Biochemist: What surface does this antibody Fv cover on its target, an HSF-type DNA-binding domain-containing protein from Brassicaceae?

The target sequence is: MALNFPKGVSVFHMRIYKVVEDPSSDSVISWGKDNNSFVIWNLEEFTRRDIVGDFDCSRFSEFRSELRYYGFKRIKKGSGELEYGNEDFVRGQPERLKTMMIKAWRKNKAKFKARKAAEELQRLQI

The starting Fv is: VH: QVQLKESGPGLVAPSQSLSITCTVSGFSLSNYSINWIRQPPGKGLEWLGMILRNGKKNYNSALKSRLSITKDNSKSQVFLKMNSLQTDDTARYYCARSGKRLFGPNGIAYWGQGTLVTVSA VL: DIQMTQTTSSLSASLGDRVTISCRASHDVLFLVNWYQQKPDGTLKLLIYYLDRLQSGVPSRFSGSGSGTDYSLTISNLEQEDVATYFCQQNAGEIKTFGGGTKLEIK

This is the structural model for those sequences.
């Protein structure tokens, strides 16, 4: 059964949703308990299968950088599991991915504007 | 120093196939994607497609049935093939490198000079 | 595919003017719009990416703005070297598309 994604959702968000939803990868990567996150259960196997290559990444550190850029946050629950989530990354609700994208893009834009403003203020001071 | 250079046939007859080679230097094709863009004389830019660092290809939907993009990382070469040429395929053909991200905040900053291909009987 | 439309194909202005070139996307492209300059000799140059980030070496008189489907390039204090054709380009999908171009001439 093909997933129906809303128009304008980034390919990154669609691919991460598909990989997490695919039951054939559940021993390596799957949905977290609250259905708004994913967990990488076996980083060694995740790396061996080259899942980051599906995202045009060459290594895990690059993949983590892409996750942050696209709105995923690390979730630390004390057990040390690699868990990433967002309130709009919800199992069964792929239509929310567009909201996730818009929020992430606006946050990235705001960071860029703030950095540019701080650089201008520093240039005007000694 | 990043450079890209297209080498093509110049003149091609209708119904024939086009083959263009893009030779790159100053970077590895295993680390960057390559775009193909064309411009008919006096007209705008048309994105044809791209080949990603992992070899996946994305094609302009209107031209997809006629296009093939391949590469040889060891030779630093990218190849464009277009079948069933018509006179309206006359254009300057460019290869160009975008940034490392597949999507998001990057642009096509490095362009070859382009090679003119004329399709004429 | 996401279409990009530049309805103004040609524009004429005076030295020192402020000009705005418009671009409309068929879908929300989430600020992922780039702008290119093509000089009369055919040379292509990336000006702006990610809505409003200037490429290295591009003068600050160039600026980008917009949201959703509506985007603009603004050139302030127009100089002779700005005689060119300007293209928008979306970078939101796997398939990239350019606008039709806007040719800028100086009176």

Structural biologist: A largely helical one, with acidic Asp56, Glu62 and Glu66, basic Arg15, Lys98 and Lys109, and hydrophobic Val11, Tyr69, Met101 and Trp105. Binder residues carry VH or VL, numbered sequentially along each chain; the others are the target's. Every structure and binding outcome here is computed, not measured.

Biochemist: How does VH Leu102→Tyr + VL Glu94→Leu look for binding?

Structural biologist: Poor; predicted binding deteriorates sharply from the start. VH Leu102 originally rests against Asp56, and VL Glu94 touches Val11 and pairs with Arg15. Leucine cannot keep that salt bridge, but the variant has no reliable pose, and either edit could be responsible.

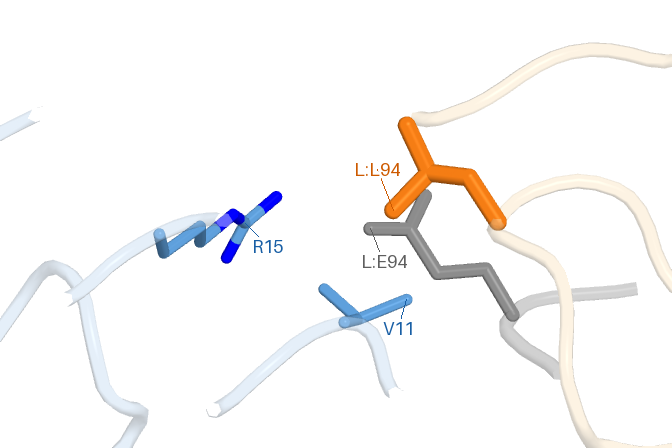
VL Glu94→Leu near Val11 and Arg15, with the old side chain gray, the new orange and target residues blue. Here and below, any dashes link polar atoms that lie close in one sampled model; the text follows the consensus of the predictions, so the two can differ.

Biochemist: Would VH Arg101→Thr + VL Phe31→Met bind less well than the running best?

Structural biologist: Yes, far less well, by prediction. VH Arg101 pairs with Glu66 and lies against Tyr69, while VL Phe31 meets Trp105. The new contacts are uncertain, but losing a charge and an aromatic ring plausibly weakens both patches.

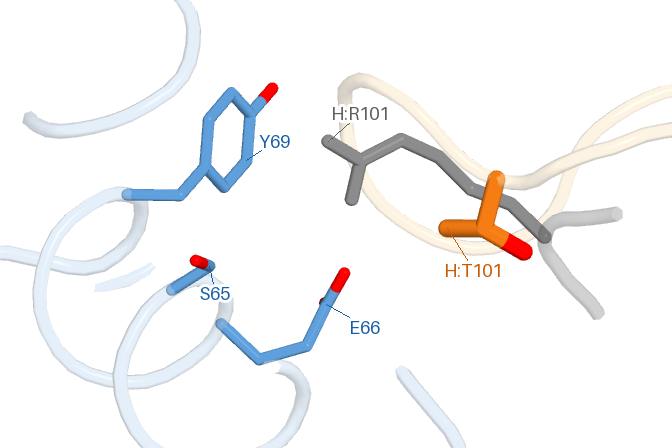
VH Arg101→Thr near Ser65, Glu66 and Tyr69.

Biochemist: Is binding worse or better with VL His27→Glu + VL Leu30→Tyr?

Structural biologist: Predicted to be worse. VL His27 leans on Lys7, and VL Leu30 on Met101 and Ile102. Glutamate could suit the lysine while tyrosine may crowd its neighbours, but no dependable pose settles this.

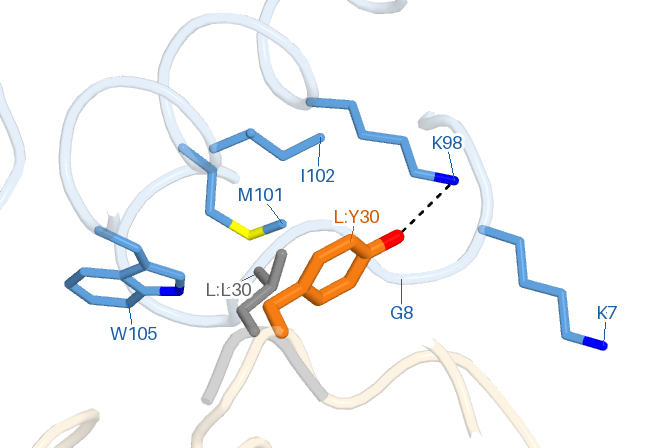
VL Leu30→Tyr near Lys98, Met101 and Ile102.

Biochemist: What consequence does VH Leu52→Ile + VL His27→Arg have?

Structural biologist: Computed binding becomes much weaker. VH Leu52 only grazes Asp56, and VL His27 contacts Lys7. Arginine might repel that lysine, though the edits are not separated and the variant's placement is unclear.

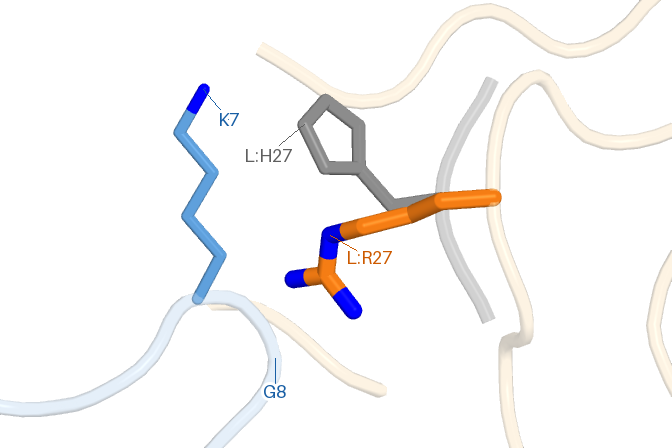
VL His27→Arg near Lys7 and Gly8.

Biochemist: Does VH Leu102→His + VL Phe31→Ala leave binding unchanged?

Structural biologist: No, predicted binding drops steeply. The leucine against Asp56 turns polar, and the ring against Trp105 shrinks to a methyl group. Lost packing is a reasonable guess, with no trustworthy pose to confirm it.

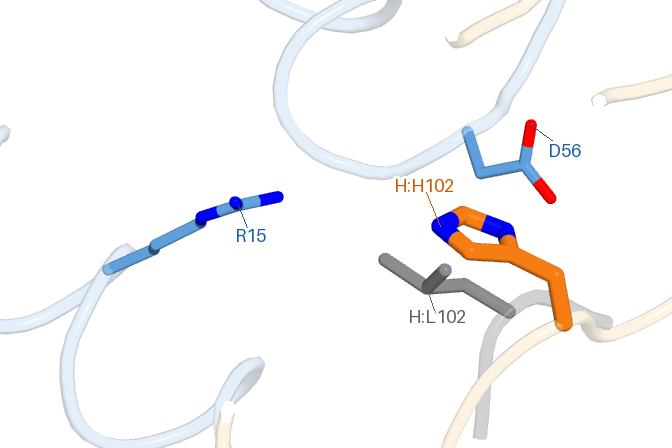
VH Leu102→His near Arg15 and Asp56.

Biochemist: Does VH Leu102→Ile + VL Phe31→Ile strengthen the hold?

Structural biologist: No, the modelled hold gets much weaker. Both side chains stay hydrophobic, so shape may matter against Asp56, Trp105 or both. Where the isoleucines settle is unresolved.

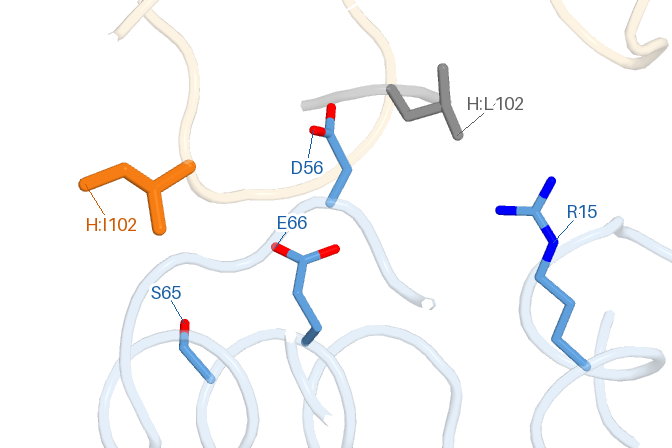
VH Leu102→Ile, laid onto the earlier pose, near Asp56, Ser65 and Glu66.

Biochemist: How does VH Arg53→Asn look?

Structural biologist: Poor; predicted binding deteriorates greatly. This CDR-H2 arginine forms salt bridges with Asp56 and Glu62 and hydrogen-bonds to the Asp56 backbone. The variant cannot be placed reliably, but a short, neutral asparagine probably serves that acidic patch badly.

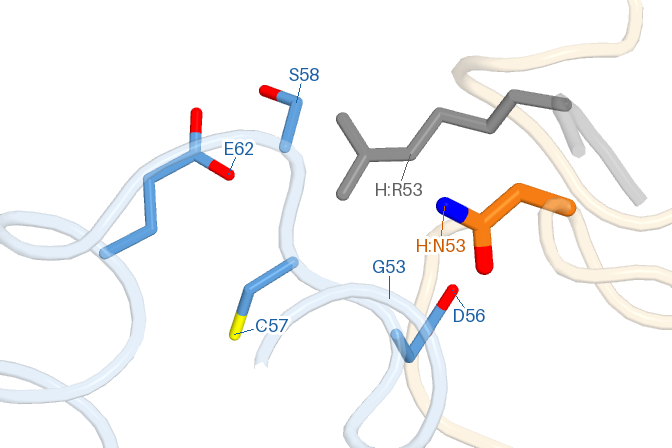
VH Arg53→Asn near Asp56 and Glu62.

Biochemist: Would VL Glu94→Tyr bind less well than the running best?

Structural biologist: Yes, it is expected to bind far less well. Tyrosine's position is uncertain, but it lacks the charge to pair with Arg15. Leucine in the first round lacks it too, which suggests CDR-L3 needs an acid here.

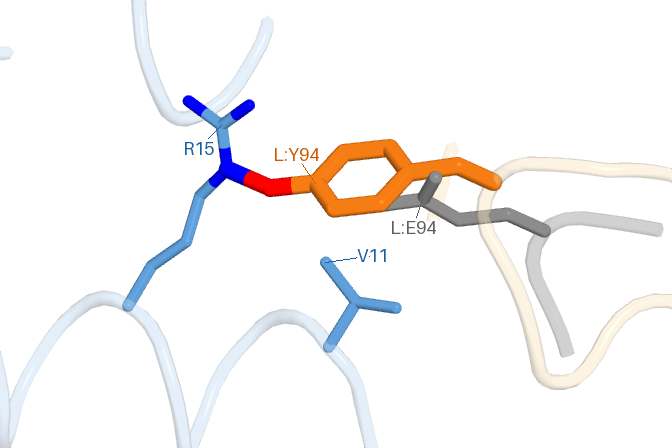
VL Glu94→Tyr near Val11 and Arg15.

Biochemist: Is binding worse or better with VH Arg53→Ser + VH Arg101→His?

Structural biologist: Far worse, in the prediction. Two arginines that between them engage Asp56, Glu62 and Glu66 become shorter, largely neutral residues. No clear pose emerges, and those salt bridges presumably disappear. The start remains the running best.

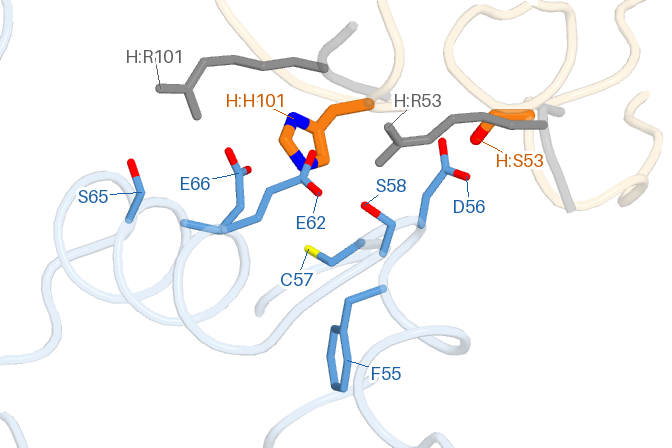
VH Arg53→Ser + VH Arg101→His, laid onto the earlier pose, near Asp56, Glu62 and Glu66.

Biochemist: What does VH Leu52→Tyr + VH Arg53→Lys do to binding?

Structural biologist: Predicted binding becomes stronger, and both edits carry forward. VH Lys53 keeps the Glu62 salt bridge and the bond to the Asp56 backbone; it loses the Asp56 salt bridge but adds a hydrogen bond there through its own backbone. VH Tyr52 skims Arg15 as well as Asp56. Keeping a long, positive side chain probably preserves the anchor, though neither edit earns the credit alone.

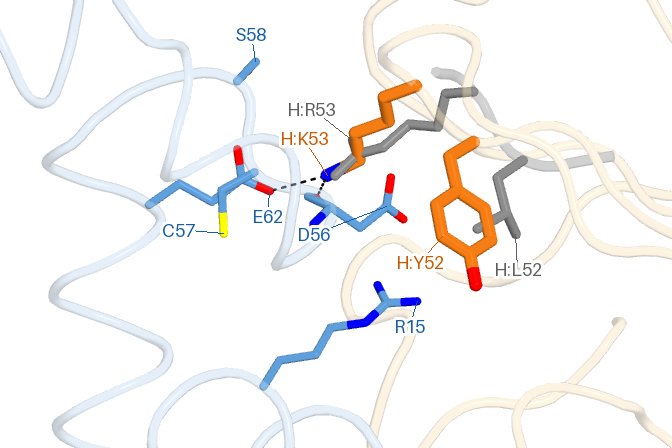
VH Leu52→Tyr + VH Arg53→Lys near Arg15, Asp56 and Glu62.

Biochemist: Does VL Leu30→Asp leave binding unchanged?

Structural biologist: No, computed binding falls a long way. Aspartate touches Lys98, Met101 and Ile102, as leucine does, and even gains a salt bridge with Lys98. Stripping water from a charge beside hydrophobic residues likely costs more than the pairing repays.

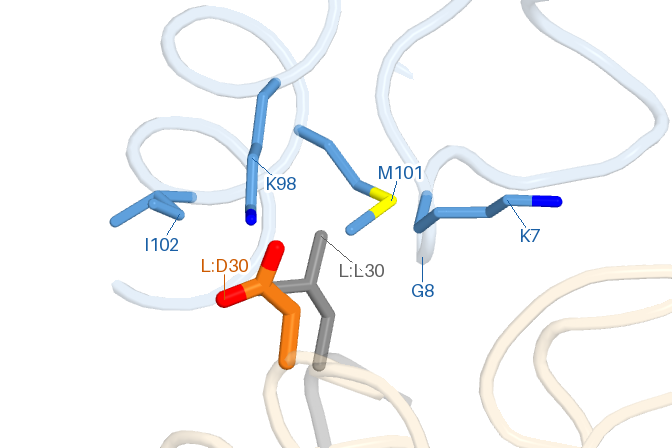
VL Leu30→Asp near Lys98, Met101 and Ile102.

Biochemist: Does VH Arg101→Lys strengthen the hold?

Structural biologist: No, predicted binding gets weaker, so arginine stays. Lysine retains both the Glu66 salt bridge and the Tyr69 packing, leaving the loss unexplained by contacts.

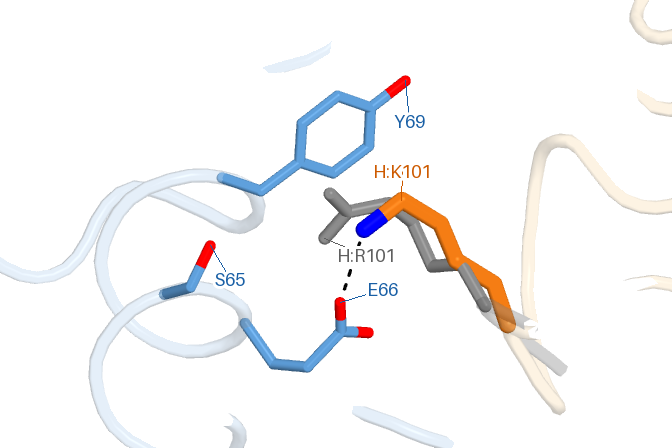
VH Arg101→Lys near Ser65, Glu66 and Tyr69.

Biochemist: How does VH Phe103→Leu look?

Structural biologist: Promising: predicted binding improves, making this the running best. Phenylalanine contacts Val11, Phe12, Arg15 and Phe55, and its backbone bonds to Tyr70; leucine keeps just Val11 and Phe12. Meanwhile VL Arg53 gains packing against Lys109 and a hydrogen bond to the Trp105 backbone. Perhaps the smaller residue lets the Fv settle differently.

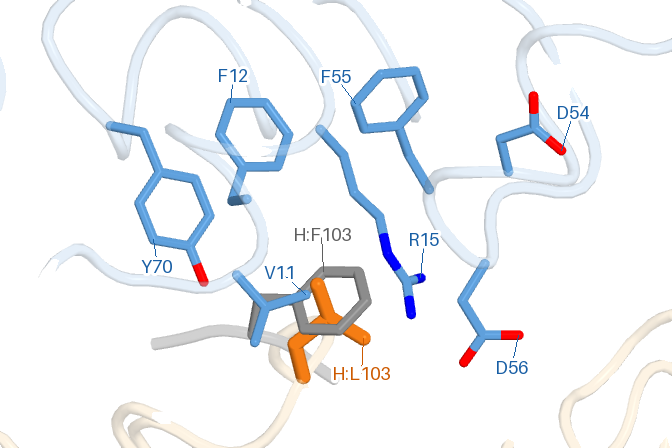
VH Phe103→Leu near Val11, Phe12, Arg15 and Phe55.

Biochemist: Would VH Arg101→Lys + VL Val29→Ile bind less well than the running best?

Structural biologist: No, it is predicted to bind better, and both edits stay. VH Lys101 gives up Glu66 and Tyr69 without finding a stable partner, while VL Ile29 merely brushes Gly8, as valine does. VH Asn54 trades its hydrogen bond to Gly53 for packing, VL Phe31 loses Ile102, and VL Arg53 loses its Trp105 bond. None of this explains the gain. Since the lysine alone hurts in an earlier round, its effect may depend on VL Ile29 or VH Leu103.

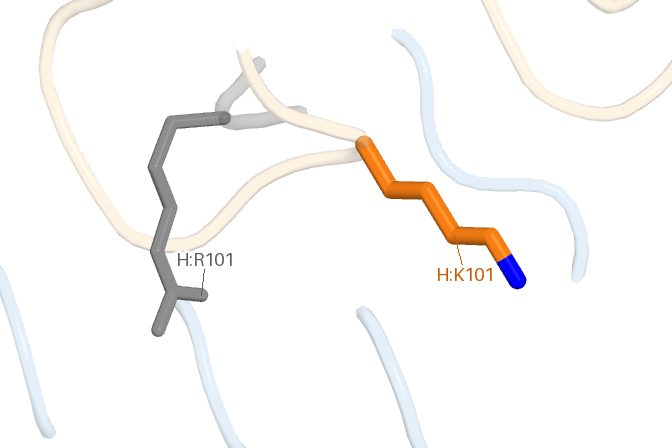
VH Arg101→Lys, with the old binder laid onto the new pose and no target residue close enough to draw.

Biochemist: Is binding worse or better with VH Gly104→Ser + VL Ala92→Ser?

Structural biologist: Worse, as modelled. VH Ser104 keeps its backbone bond to Glu66, adds a side-chain one and touches Tyr69 and Tyr70; VL Ser92 stays against Gly8. VH Leu103 exchanges Tyr69 for Phe12 and Phe55, and VH Asn54 regains its Gly53 bond. The added contacts don't account for a loss, though replacing glycine might strain CDR-H3.

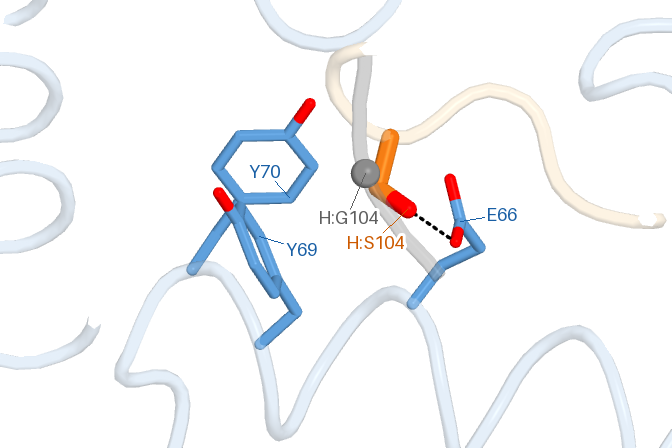
VH Gly104→Ser near Glu66, Tyr69 and Tyr70.

Biochemist: What consequence does VL Asp28→Gly + VL Phe31→Leu have?

Structural biologist: Predicted binding becomes much weaker. VL Asp28 pairs with Lys98, which glycine cannot do, and leucine offers Trp105 no ring. Either loss could matter, and the new arrangement is uncertain.

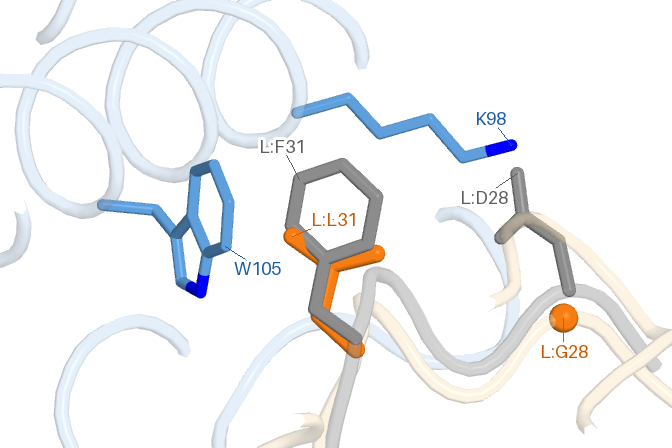
VL Asp28→Gly + VL Phe31→Leu, laid onto the earlier pose, near Lys98 and Trp105.

Biochemist: Which design is best overall?

Structural biologist: The one carrying VH Leu52→Tyr + VH Arg53→Lys + VH Arg101→Lys + VH Phe103→Leu + VL Val29→Ile. It is predicted to bind far better than the start, with a confidently modelled interface.

Its sequence is: VH: QVQLKESGPGLVAPSQSLSITCTVSGFSLSNYSINWIRQPPGKGLEWLGMIYKNGKKNYNSALKSRLSITKDNSKSQVFLKMNSLQTDDTARYYCARSGKKLLGPNGIAYWGQGTLVTVSA VL: DIQMTQTTSSLSASLGDRVTISCRASHDILFLVNWYQQKPDGTLKLLIYYLDRLQSGVPSRFSGSGSGTDYSLTISNLEQEDVATYFCQQNAGEIKTFGGGTKLEIK

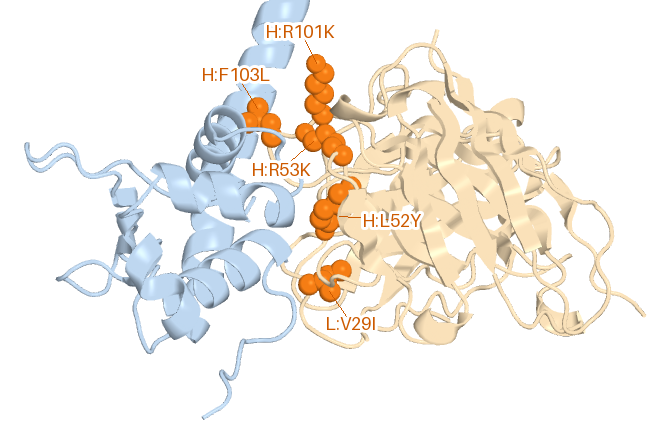
The final complex, with the target pale blue, the binder pale orange and side chains that differ from the start as orange spheres.

Biochemist: So what does this target want from a binder?

Structural biologist: The predictions favor matched charges: a long, positive side chain at VH 53 for Glu62, and an acid at VL 94 for Arg15. They favor leucine at VL 30 against Met101, and leucine over phenylalanine at VH 103.

Paired edits give softer support for an aromatic ring at VL 31 against Trp105, aspartate at VL 28, leucine at VH 102, glycine at VH 104 and tyrosine at VH 52, which ends up hydrogen-bonded to Arg15. At VH 101, the choice between arginine and lysine appears to depend on context.

They argue against neutralizing VH 53 or VL 94, and against trading hydrophobic packing at VL 30 for a salt bridge.